# Tuning a nanobody against a Gemmata helix-turn-helix protein

## The starting design and how it sat

The starting design was a 121-residue nanobody that used all three of its binding loops, CDR1 to CDR3, to contact a helix-turn-helix domain-containing protein from Gemmata. Nothing was measured in a laboratory: every structure and outcome here was computed.

Target sequence: MPTVPQIPLPAGDRWMQTRELAQLFGLNAETINRWRRTGRLKGYPVGKMFWYKRSDVNVLLEAMKLPTI

Starting nanobody: EVQLVESGGGTVQPGGSLRLSCEVSGTISTILSSGWDRQAPGKQRELVATIYILGKTKYADSVKGRFAISRDKDKNTVYLEMNNLKPEDTAVYYCDVLWVDSGSGDWYRSWGQGTQVTVSS

Computed backbone of the complex, before any changes:
């Protein structure tokens, strides 16, 4: 089982990995990493991996005029 | 940046069918959604149909059941099959694309120049 960040989430939110986001957007992971590095999407490090909140992904999707998840 | 080339417009009788195509070209970009807007004279531009990267579709209520959007990922082309056309469908139809510049991560929405669809007897 992968270790998620040890930060409490509100009910209805969940953690998502970079690979899941890349598949969602149809992008390579480097574009997701660039969004993280430029502050468009907050990433949470656990070891060598980054995790993202579904709620933050939904804010980004709304900014793009895309359906939320 | 992307370039959009629409085709397939024309004049048909009520009840007729047309297939619109939009070929999307350009360097270093990823398409997050593609679809069609339309604008009739004296009216605001409205969303007709959109297909999203994972295949989810959205339609205006006025075209549900009559129009079908699809995508050929190999050709980077989006299609709109328009069936049972009505005079109310007369408009200029614009290809509508949301894309990401992979170099910057910025996203943009682009529209084509439009193709005329006329439904009249």
């Amino acid at each position: 089982m992968p270790t998620v960040p040890q930060i409490p989430l509100p009910a209805g939110d969940r953690w998502m990995q970079t690979r899941e986001l890349a598949q969602l957007f149809g992008l390579n992971a480097e574009t997701i990493n660039r969004w993280r590095r430029t502050g468009r999407l907050k990433g949470y490090p656990v070891g060598k991996m980054f995790w993202y909140k579904r709620s933050d992904v939904n804010v980004l999707l709304e900014a793009m005029k895309l359906p939320t998840i | 940046e992307v370039q959009l080339v629409e085709s397939g417009g024309g004049t048909v009788q009520p009840g007729g069918s047309l297939r619109l195509s939009c070929e999307v070209s350009g360097t270093i970009s990823t398409i997050l959604s593609s679809g069609w807007d339309r604008q009739a004279p004296g009216k605001q531009r409205e969303l007709v149909a959109t297909i999203y990267i994972l295949g989810k579709t959205k339609y205006a209520d006025s075209v549900k059941g009559r129009f079908a959007i699809s995508r050929d990922k190999d050709k980077n082309t989006v299609y709109l099959e328009m069936n049972n056309l009505k005079p109310e469908d007369t408009a200029v139809y614009y290809c509508d694309v949301l894309w990401v510049d992979s170099g910057s991560g910025d996203w943009y929405r682009s529209w084509g120049q439009g193709t005329q669809v006329t439904v009249s007897s």

Residues are numbered sequentially along each chain, not by an antibody scheme.

The interface was largely hydrophobic. In CDR1, Thr30 rested on target Leu27, and Leu32 on target Phe25, Met64 and Leu66. In CDR2, Tyr52 lay against target Leu66 and Pro67, Ile53 against target Phe25, and Leu54 against target Leu24. CDR3 added packing through Leu98, Val100 and Trp107, hydrogen bonds through Gly103, Gly105 and Arg109, and a salt bridge from Asp106 to target Arg40.

Each mutant was made from, and compared with, the best design so far.

## Mutant 1: p.Leu54Trp

Leu54, in CDR2, had packed only against target Leu24. Replacing it with tryptophan was predicted to boost binding greatly, and the change was carried forward.

The new ring reached target Phe25, Leu66, Pro67 and Ile69. A broad indole can probably cover this spread of nonpolar side chains, bridging a helix and a loop where leucine fell short.

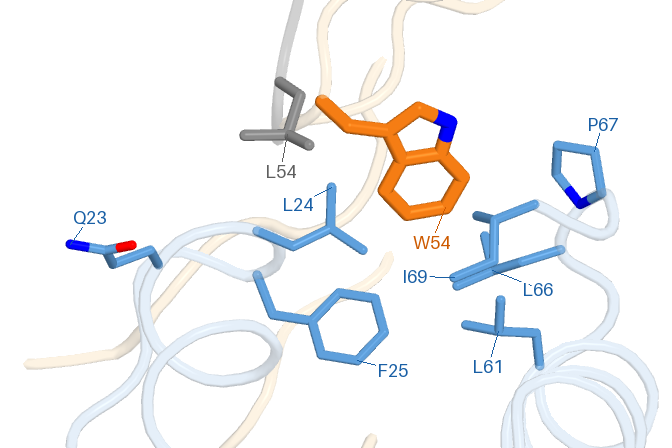
The p.Leu54Trp change near target Leu24, Phe25, Leu66, Pro67 and Ile69, with the old side chain gray, the new one orange and the target's residues blue. Throughout, dashed lines are the polar contacts of just the one model drawn; some don't hold up in repeat predictions, and the text doesn't count them.

## Mutant 2: p.Trp107Tyr

In CDR3, Trp107 had lain against target Arg40, Leu60 and Met64. With tyrosine there, the nanobody was expected to be a weaker binder, so tryptophan stayed.

Tyr107 still met target Arg40 and Met64 but missed Leu60. The smaller, more polar ring may have filled this site less completely.

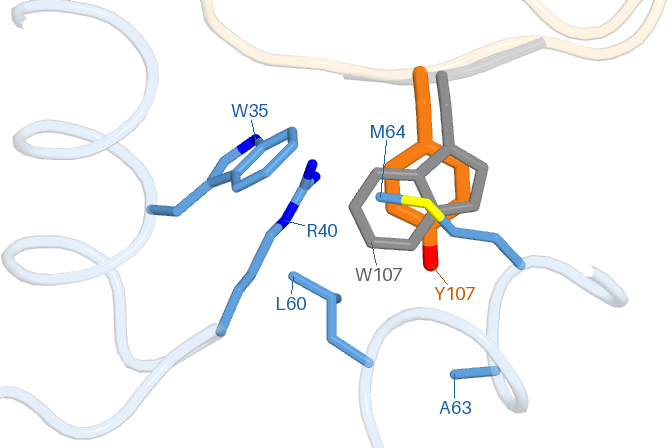
The p.Trp107Tyr change beside target Trp35, Arg40, Leu60 and Met64.

## Mutant 3: p.Thr30Ser and p.Lys56Ile

Thr30, in CDR1, had touched target Gly26 and Leu27 and hydrogen-bonded to the Gly26 backbone. Lys56, in CDR2, had only grazed target Pro67 and Thr68. Together, the changes were expected to enhance affinity, and both were kept.

Ser30 remained on target Leu27 but bonded to the backbone of target Phe25 instead, while Ile56 made no lasting contact. In CDR3, Ser104 gained a backbone hydrogen bond to target Arg34, and Trp107 reached target Trp35, although Trp54, Leu98 and Val100 each lost some packing. The smaller serine may have let the nanobody settle differently, but neither change was tested alone.

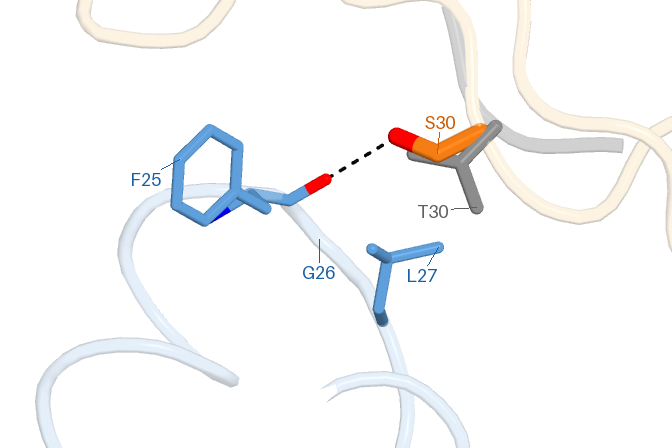
The p.Thr30Ser change next to target Phe25, Gly26 and Leu27.

## Mutant 4: p.Ser29Asp and p.Leu32Thr

Both changes fell in CDR1, where Ser29 had brushed target Gly26 and Leu27, and Leu32 had sat against target Phe25, Met64 and Leu66. The predicted effect was strongly negative, and the pair was dropped.

Asp29 packed against target Leu27 and Asn28 and formed hydrogen bonds with Asn28 and Thr31. Thr32, however, retained only target Leu66, and the nanobody's Ser104 and Arg109 lost their hydrogen bonds to the target. A short polar residue plausibly suited the hydrophobic patch poorly, though the aspartate may also have contributed.

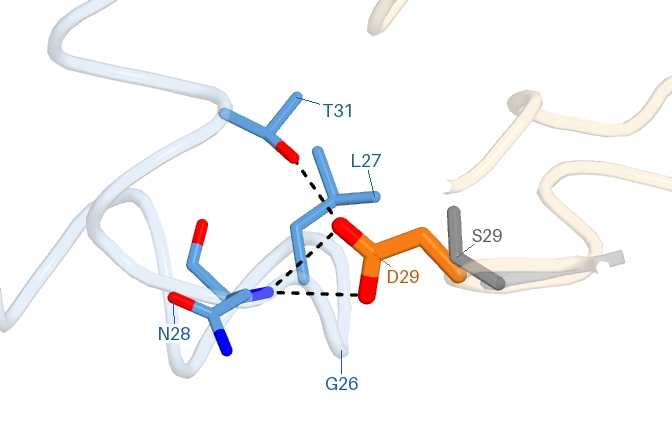
The p.Ser29Asp change near target Gly26, Leu27, Asn28 and Thr31.

## Mutant 5: p.Trp107Asn

By now, Trp107 contacted target Trp35, Arg40, Leu60 and Met64. Asparagine in its place was predicted to diminish binding and was not adopted.

Asn107 hydrogen-bonded to target Arg40 and touched Met64, but left Trp35 and Leu60. The added polar contact apparently could not repay the lost nonpolar surface.

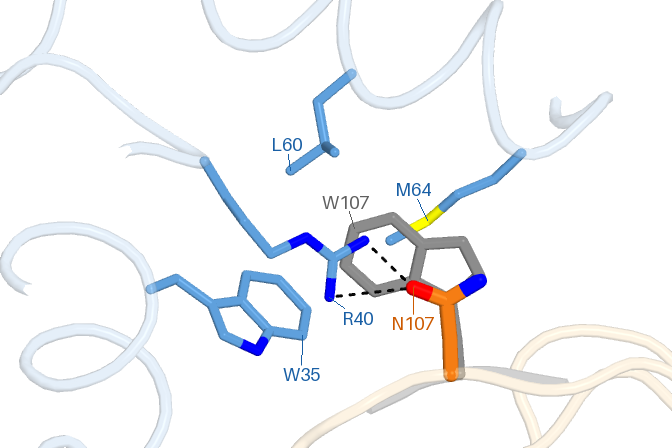
The p.Trp107Asn change among target Trp35, Arg40, Leu60 and Met64.

## Mutant 6: p.Val100Leu

Val100, in CDR3, had rested on target Leu27. Exchanging it for leucine was expected to reduce affinity sharply, so valine remained.

Leu100 touched both Leu27 and Trp35 of the target. Nanobody Leu98 regained target Met64, while Ile53 lost target Phe25. These contacts did not explain so large a drop. Perhaps the longer side chain crowded the interface, or the loop preferred valine's branching close to the backbone.

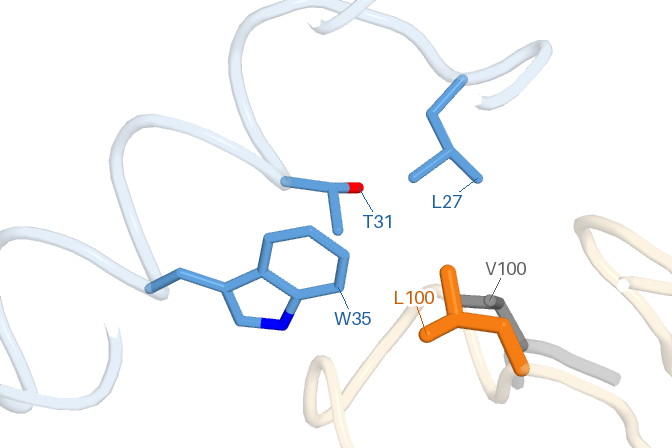
The p.Val100Leu change beside target Leu27, Thr31 and Trp35.

## Mutant 7: p.Trp107Ile

Here isoleucine replaced the tryptophan that spanned target Trp35, Arg40, Leu60 and Met64. Predicted binding was essentially unchanged, and the best design so far stood.

Ile107 kept those partners except Leu60, and neighboring Asp106 lost its salt bridge to target Arg40. Meanwhile, Leu98 picked up target Met64, and Val100 picked up target Trp35. That extra packing may have offset the losses.

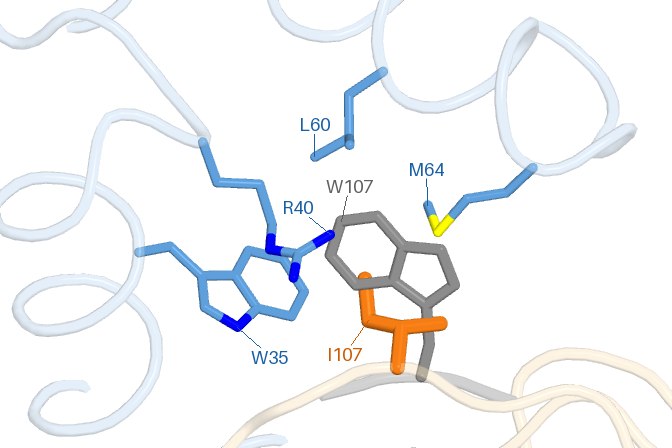
The p.Trp107Ile change with target Trp35, Arg40, Leu60 and Met64.

## Mutant 8: p.Trp99Tyr

Trp99, in CDR3, had made no persistent contact with the target. The tyrosine version was expected to be a stronger binder and became the best design so far.

Tyr99 had no regular target partner either. Its neighbor Leu98 recovered target Met64, while Ile53 lost target Phe25. The benefit was presumably indirect, perhaps through the positioning of CDR3, but the contacts alone did not account for it.

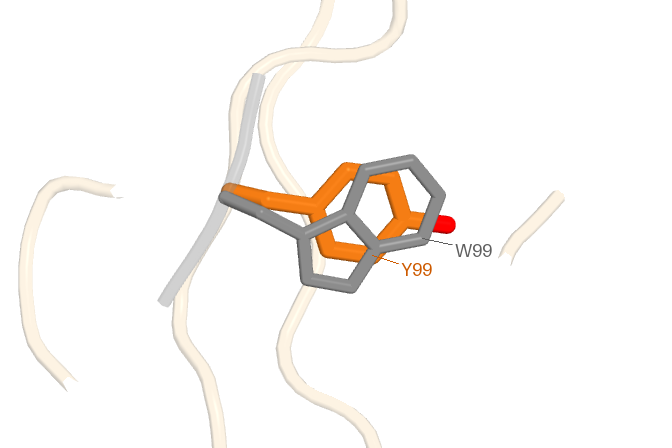
The p.Trp99Tyr change, with no target residue close enough to be drawn.

## Mutant 9: p.Gly105Ser

Gly105, in CDR3, had hydrogen-bonded through its backbone to target Trp35. With serine substituted, the predicted effect was neutral, and glycine was retained.

Ser105 preserved that bond and added one to target Arg34, but Ser104 lost its own backbone bond to that arginine. One interaction seems simply to have replaced another.

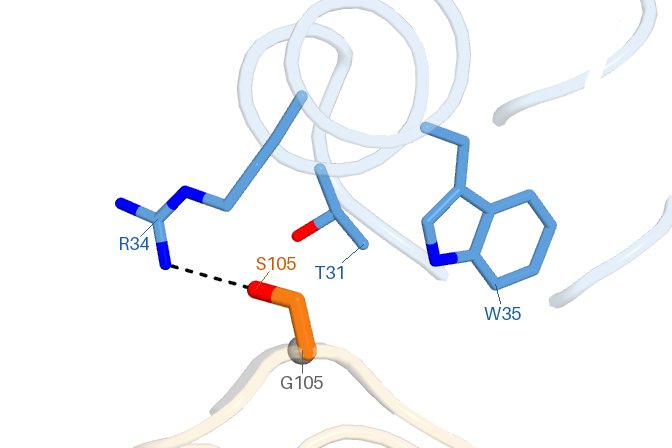
The p.Gly105Ser change near target Thr31, Arg34 and Trp35.

## Mutant 10: p.Gly105Ile

The same glycine, with its backbone link to target Trp35, next became isoleucine. Affinity was expected to stay about level, so the change was set aside.

Ile105 held the link and packed against target Thr31, Arg34, Trp35 and Arg40, while Ser104 again lost its bond to target Arg34. Covering this rather polar surface with a hydrophobic side chain probably earned little.

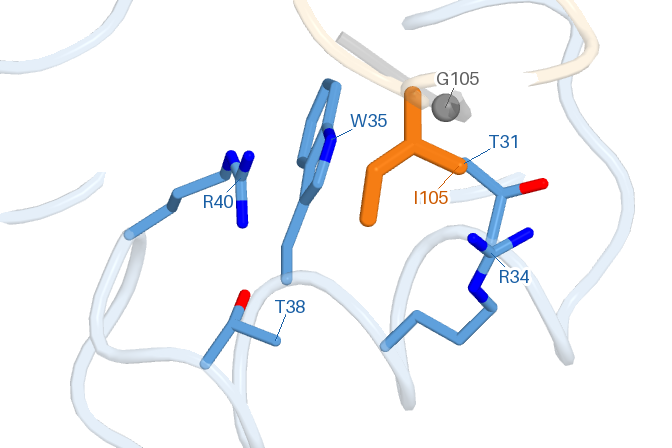
The p.Gly105Ile change against target Thr31, Arg34, Trp35 and Arg40.

## Mutant 11: p.Gly105Trp

Tryptophan was then placed at Gly105, whose only contact had been its backbone bond to target Trp35. No appreciable shift in binding was predicted, and glycine stayed.

Trp105 lay against target Glu30, Thr31 and Arg34, but Gly103 and Ser104 both lost their bonds to that arginine. The bond to target Trp35 survived every substitution at position 105, suggesting that the backbone mattered more there than the side chain.

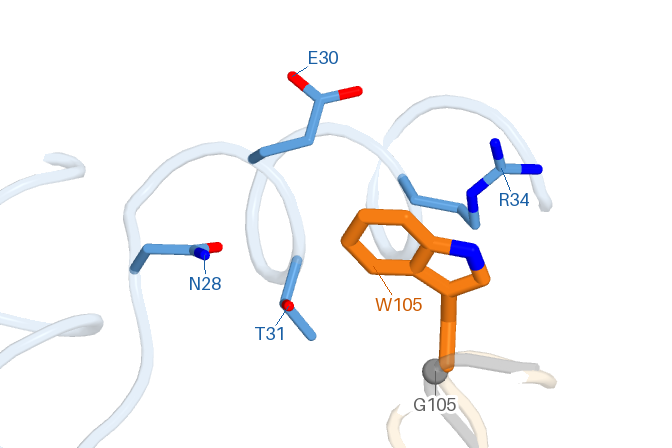
The p.Gly105Trp change alongside target Asn28, Glu30, Thr31 and Arg34.

## Mutant 12: p.Gly103Glu

Gly103, also in CDR3, had formed a backbone hydrogen bond with target Arg34. Glutamate left the expected affinity much the same and was not carried forward.

Glu103 kept the backbone bond but formed no salt bridge. Its side chain probably pointed into solvent, where an opposite charge would do little for the arginine.

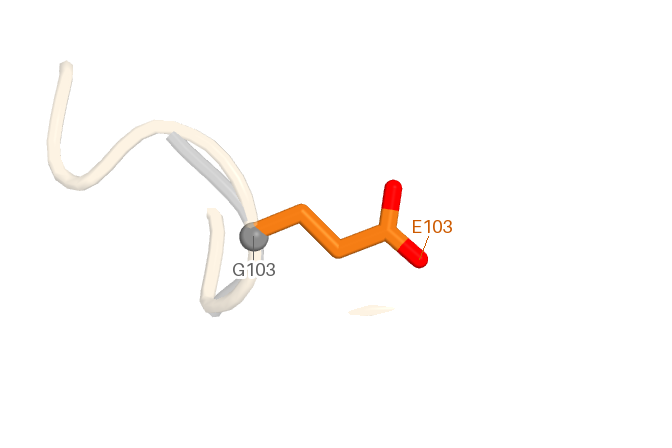
The p.Gly103Glu change, with no target residue near enough to be shown.

## Mutant 13: p.Ser30Thr and p.Trp54Leu

These changes restored two starting residues. Ser30 had touched target Leu27 and bonded to the target's Phe25 backbone. Trp54 had by this stage packed against target Leu24, Leu61, Leu66 and Pro67 and bonded to the Leu24 backbone. The pair was predicted to diminish binding severely and was discarded.

Thr30 kept only target Leu27, and Leu54 only target Leu24, with both hydrogen bonds gone. Target Phe25 lost contact with nanobody Leu32 but regained Ile53. Given mutant 1, removing the indole probably caused much of the drop, though the threonine's share could not be separated.

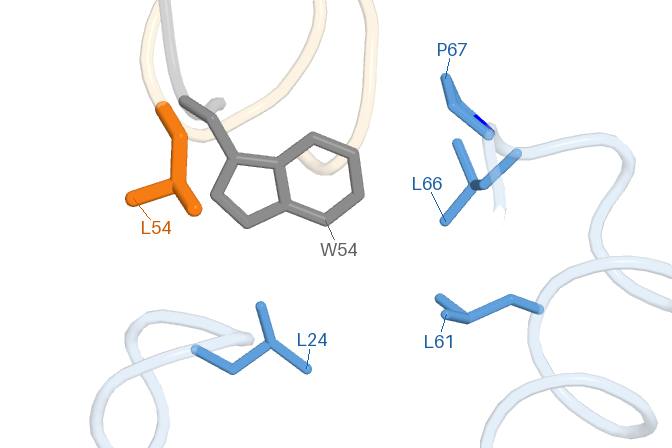
The p.Trp54Leu change near target Leu24, Leu61, Leu66 and Pro67.

## Mutant 14: p.Leu98Val

Leu98, in CDR3, had nestled against target Met64 and Leu66. For valine, the predicted effect was negative, so leucine was kept.

Val98 only skimmed those two residues, and nanobody Arg109 lost its hydrogen bond to the target's Met64 backbone. Valine was probably too short to fill the space.

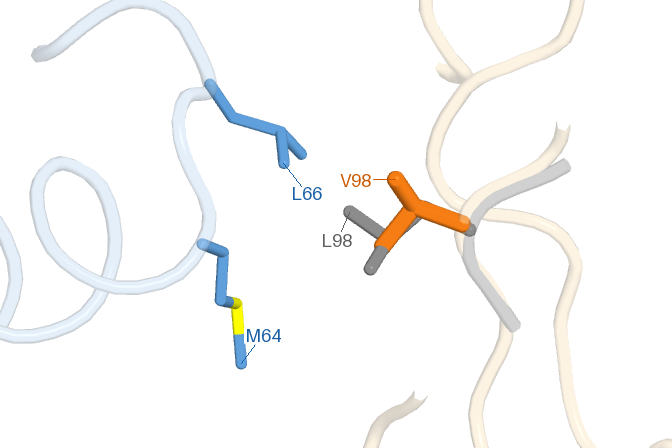
The p.Leu98Val change facing target Met64 and Leu66.

## Mutant 15: p.Trp107Ile

This repeated the change in mutant 7, now in a design carrying Tyr99. Trp107 had still contacted target Trp35, Arg40, Leu60 and Met64. This time isoleucine was expected to reduce affinity, and tryptophan remained.

Ile107 again missed target Leu60, while Ile53 regained target Phe25. The packing that Leu98 and Val100 had gained in mutant 7 was already present, so it may no longer have offered any compensation. A change's predicted effect could thus depend on the rest of the design.

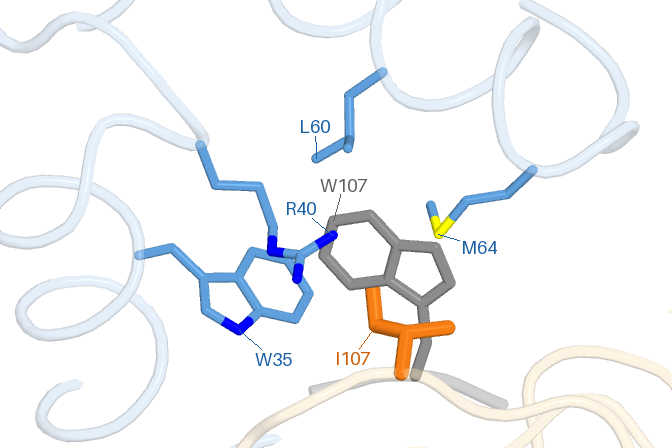
The p.Trp107Ile change amid target Trp35, Arg40, Leu60 and Met64.

## Mutant 16: p.Ser29Phe and p.Leu32Trp

In CDR1, Ser29 had lightly touched target Gly26 and Leu27, while Leu32 had packed against target Phe25, Met64 and Leu66. With both made aromatic, the nanobody was expected to be a much weaker binder, and neither change was kept.

Phe29 found no stable partner. Trp32 kept leucine's contacts, added target Leu27, Trp35 and Leu61, and bonded to the target's Phe25 backbone. Despite some other gains nearby, Trp54 and Ser104 lost hydrogen bonds to the target, and Leu98 lost target Met64. The bulky indole may have displaced its neighbors, although a cost from Phe29 could not be excluded.

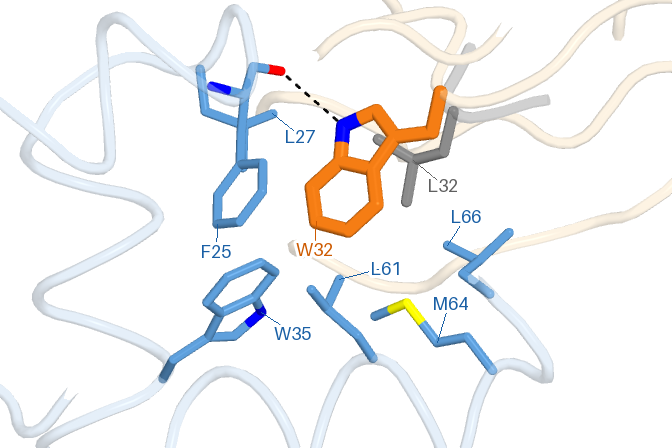
The p.Leu32Trp change among target Phe25, Leu27, Trp35, Leu61, Met64 and Leu66.

## The final design

The best design overall was mutant 8, carrying p.Thr30Ser, p.Leu54Trp, p.Lys56Ile and p.Trp99Tyr. It was expected to be a much stronger binder than the starting nanobody, and its interface was predicted with confidence.

Final nanobody: EVQLVESGGGTVQPGGSLRLSCEVSGTISSILSSGWDRQAPGKQRELVATIYIWGITKYADSVKGRFAISRDKDKNTVYLEMNNLKPEDTAVYYCDVLYVDSGSGDWYRSWGQGTQVTVSS

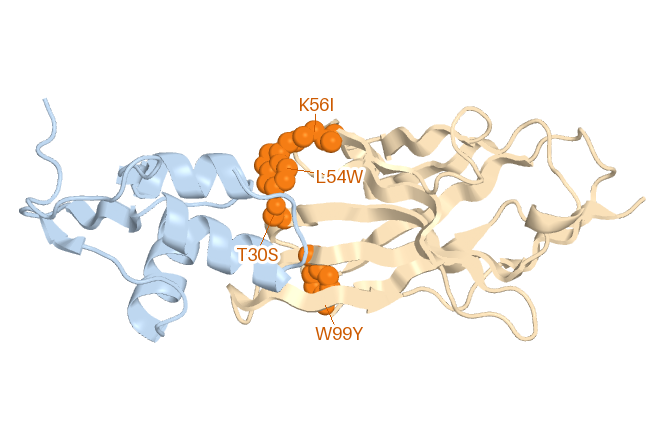
The whole final complex, with the target pale blue, the nanobody pale orange and the side chains that differ from the start as orange spheres.

## What this target wants from a binder

The predictions favored well-fitted hydrophobic side chains over the target surface running from Leu24, Phe25 and Leu27 to Leu60, Leu61, Met64, Leu66 and Pro67. Tryptophan at nanobody position 54 gave the clearest predicted gain from a single change, lying near Tyr52 on the target's Leu66 and Pro67. Tryptophan was also preferred at 107, where no replacement reached target Leu60, although isoleucine matched it in one setting.

Between these rings, the predictions favored leucine at nanobody position 98 and valine at 100. Leucine also looked safest at 32, though it was only ever changed together with Ser29. Tyrosine at 99 appeared to help indirectly, while Ser30 and Ile56 were supported only as a pair.

At the polar edge, the modelled interface used backbone hydrogen bonds from nanobody residues 103 to 105 to target Arg34 and Trp35. Asp106 paired with target Arg40, and Arg109 with the target's Met64 backbone. Side chains added at 103 or 105 brought no predicted benefit.

The predictions argued against shortening nanobody residue 54 or 98, putting a smaller polar residue at 107, lengthening 100, or making either of the paired changes tried at 29 and 32. Extra contacts alone were a poor guide, since the predictions seemed to favor side chains that filled their own space without disturbing their neighbors.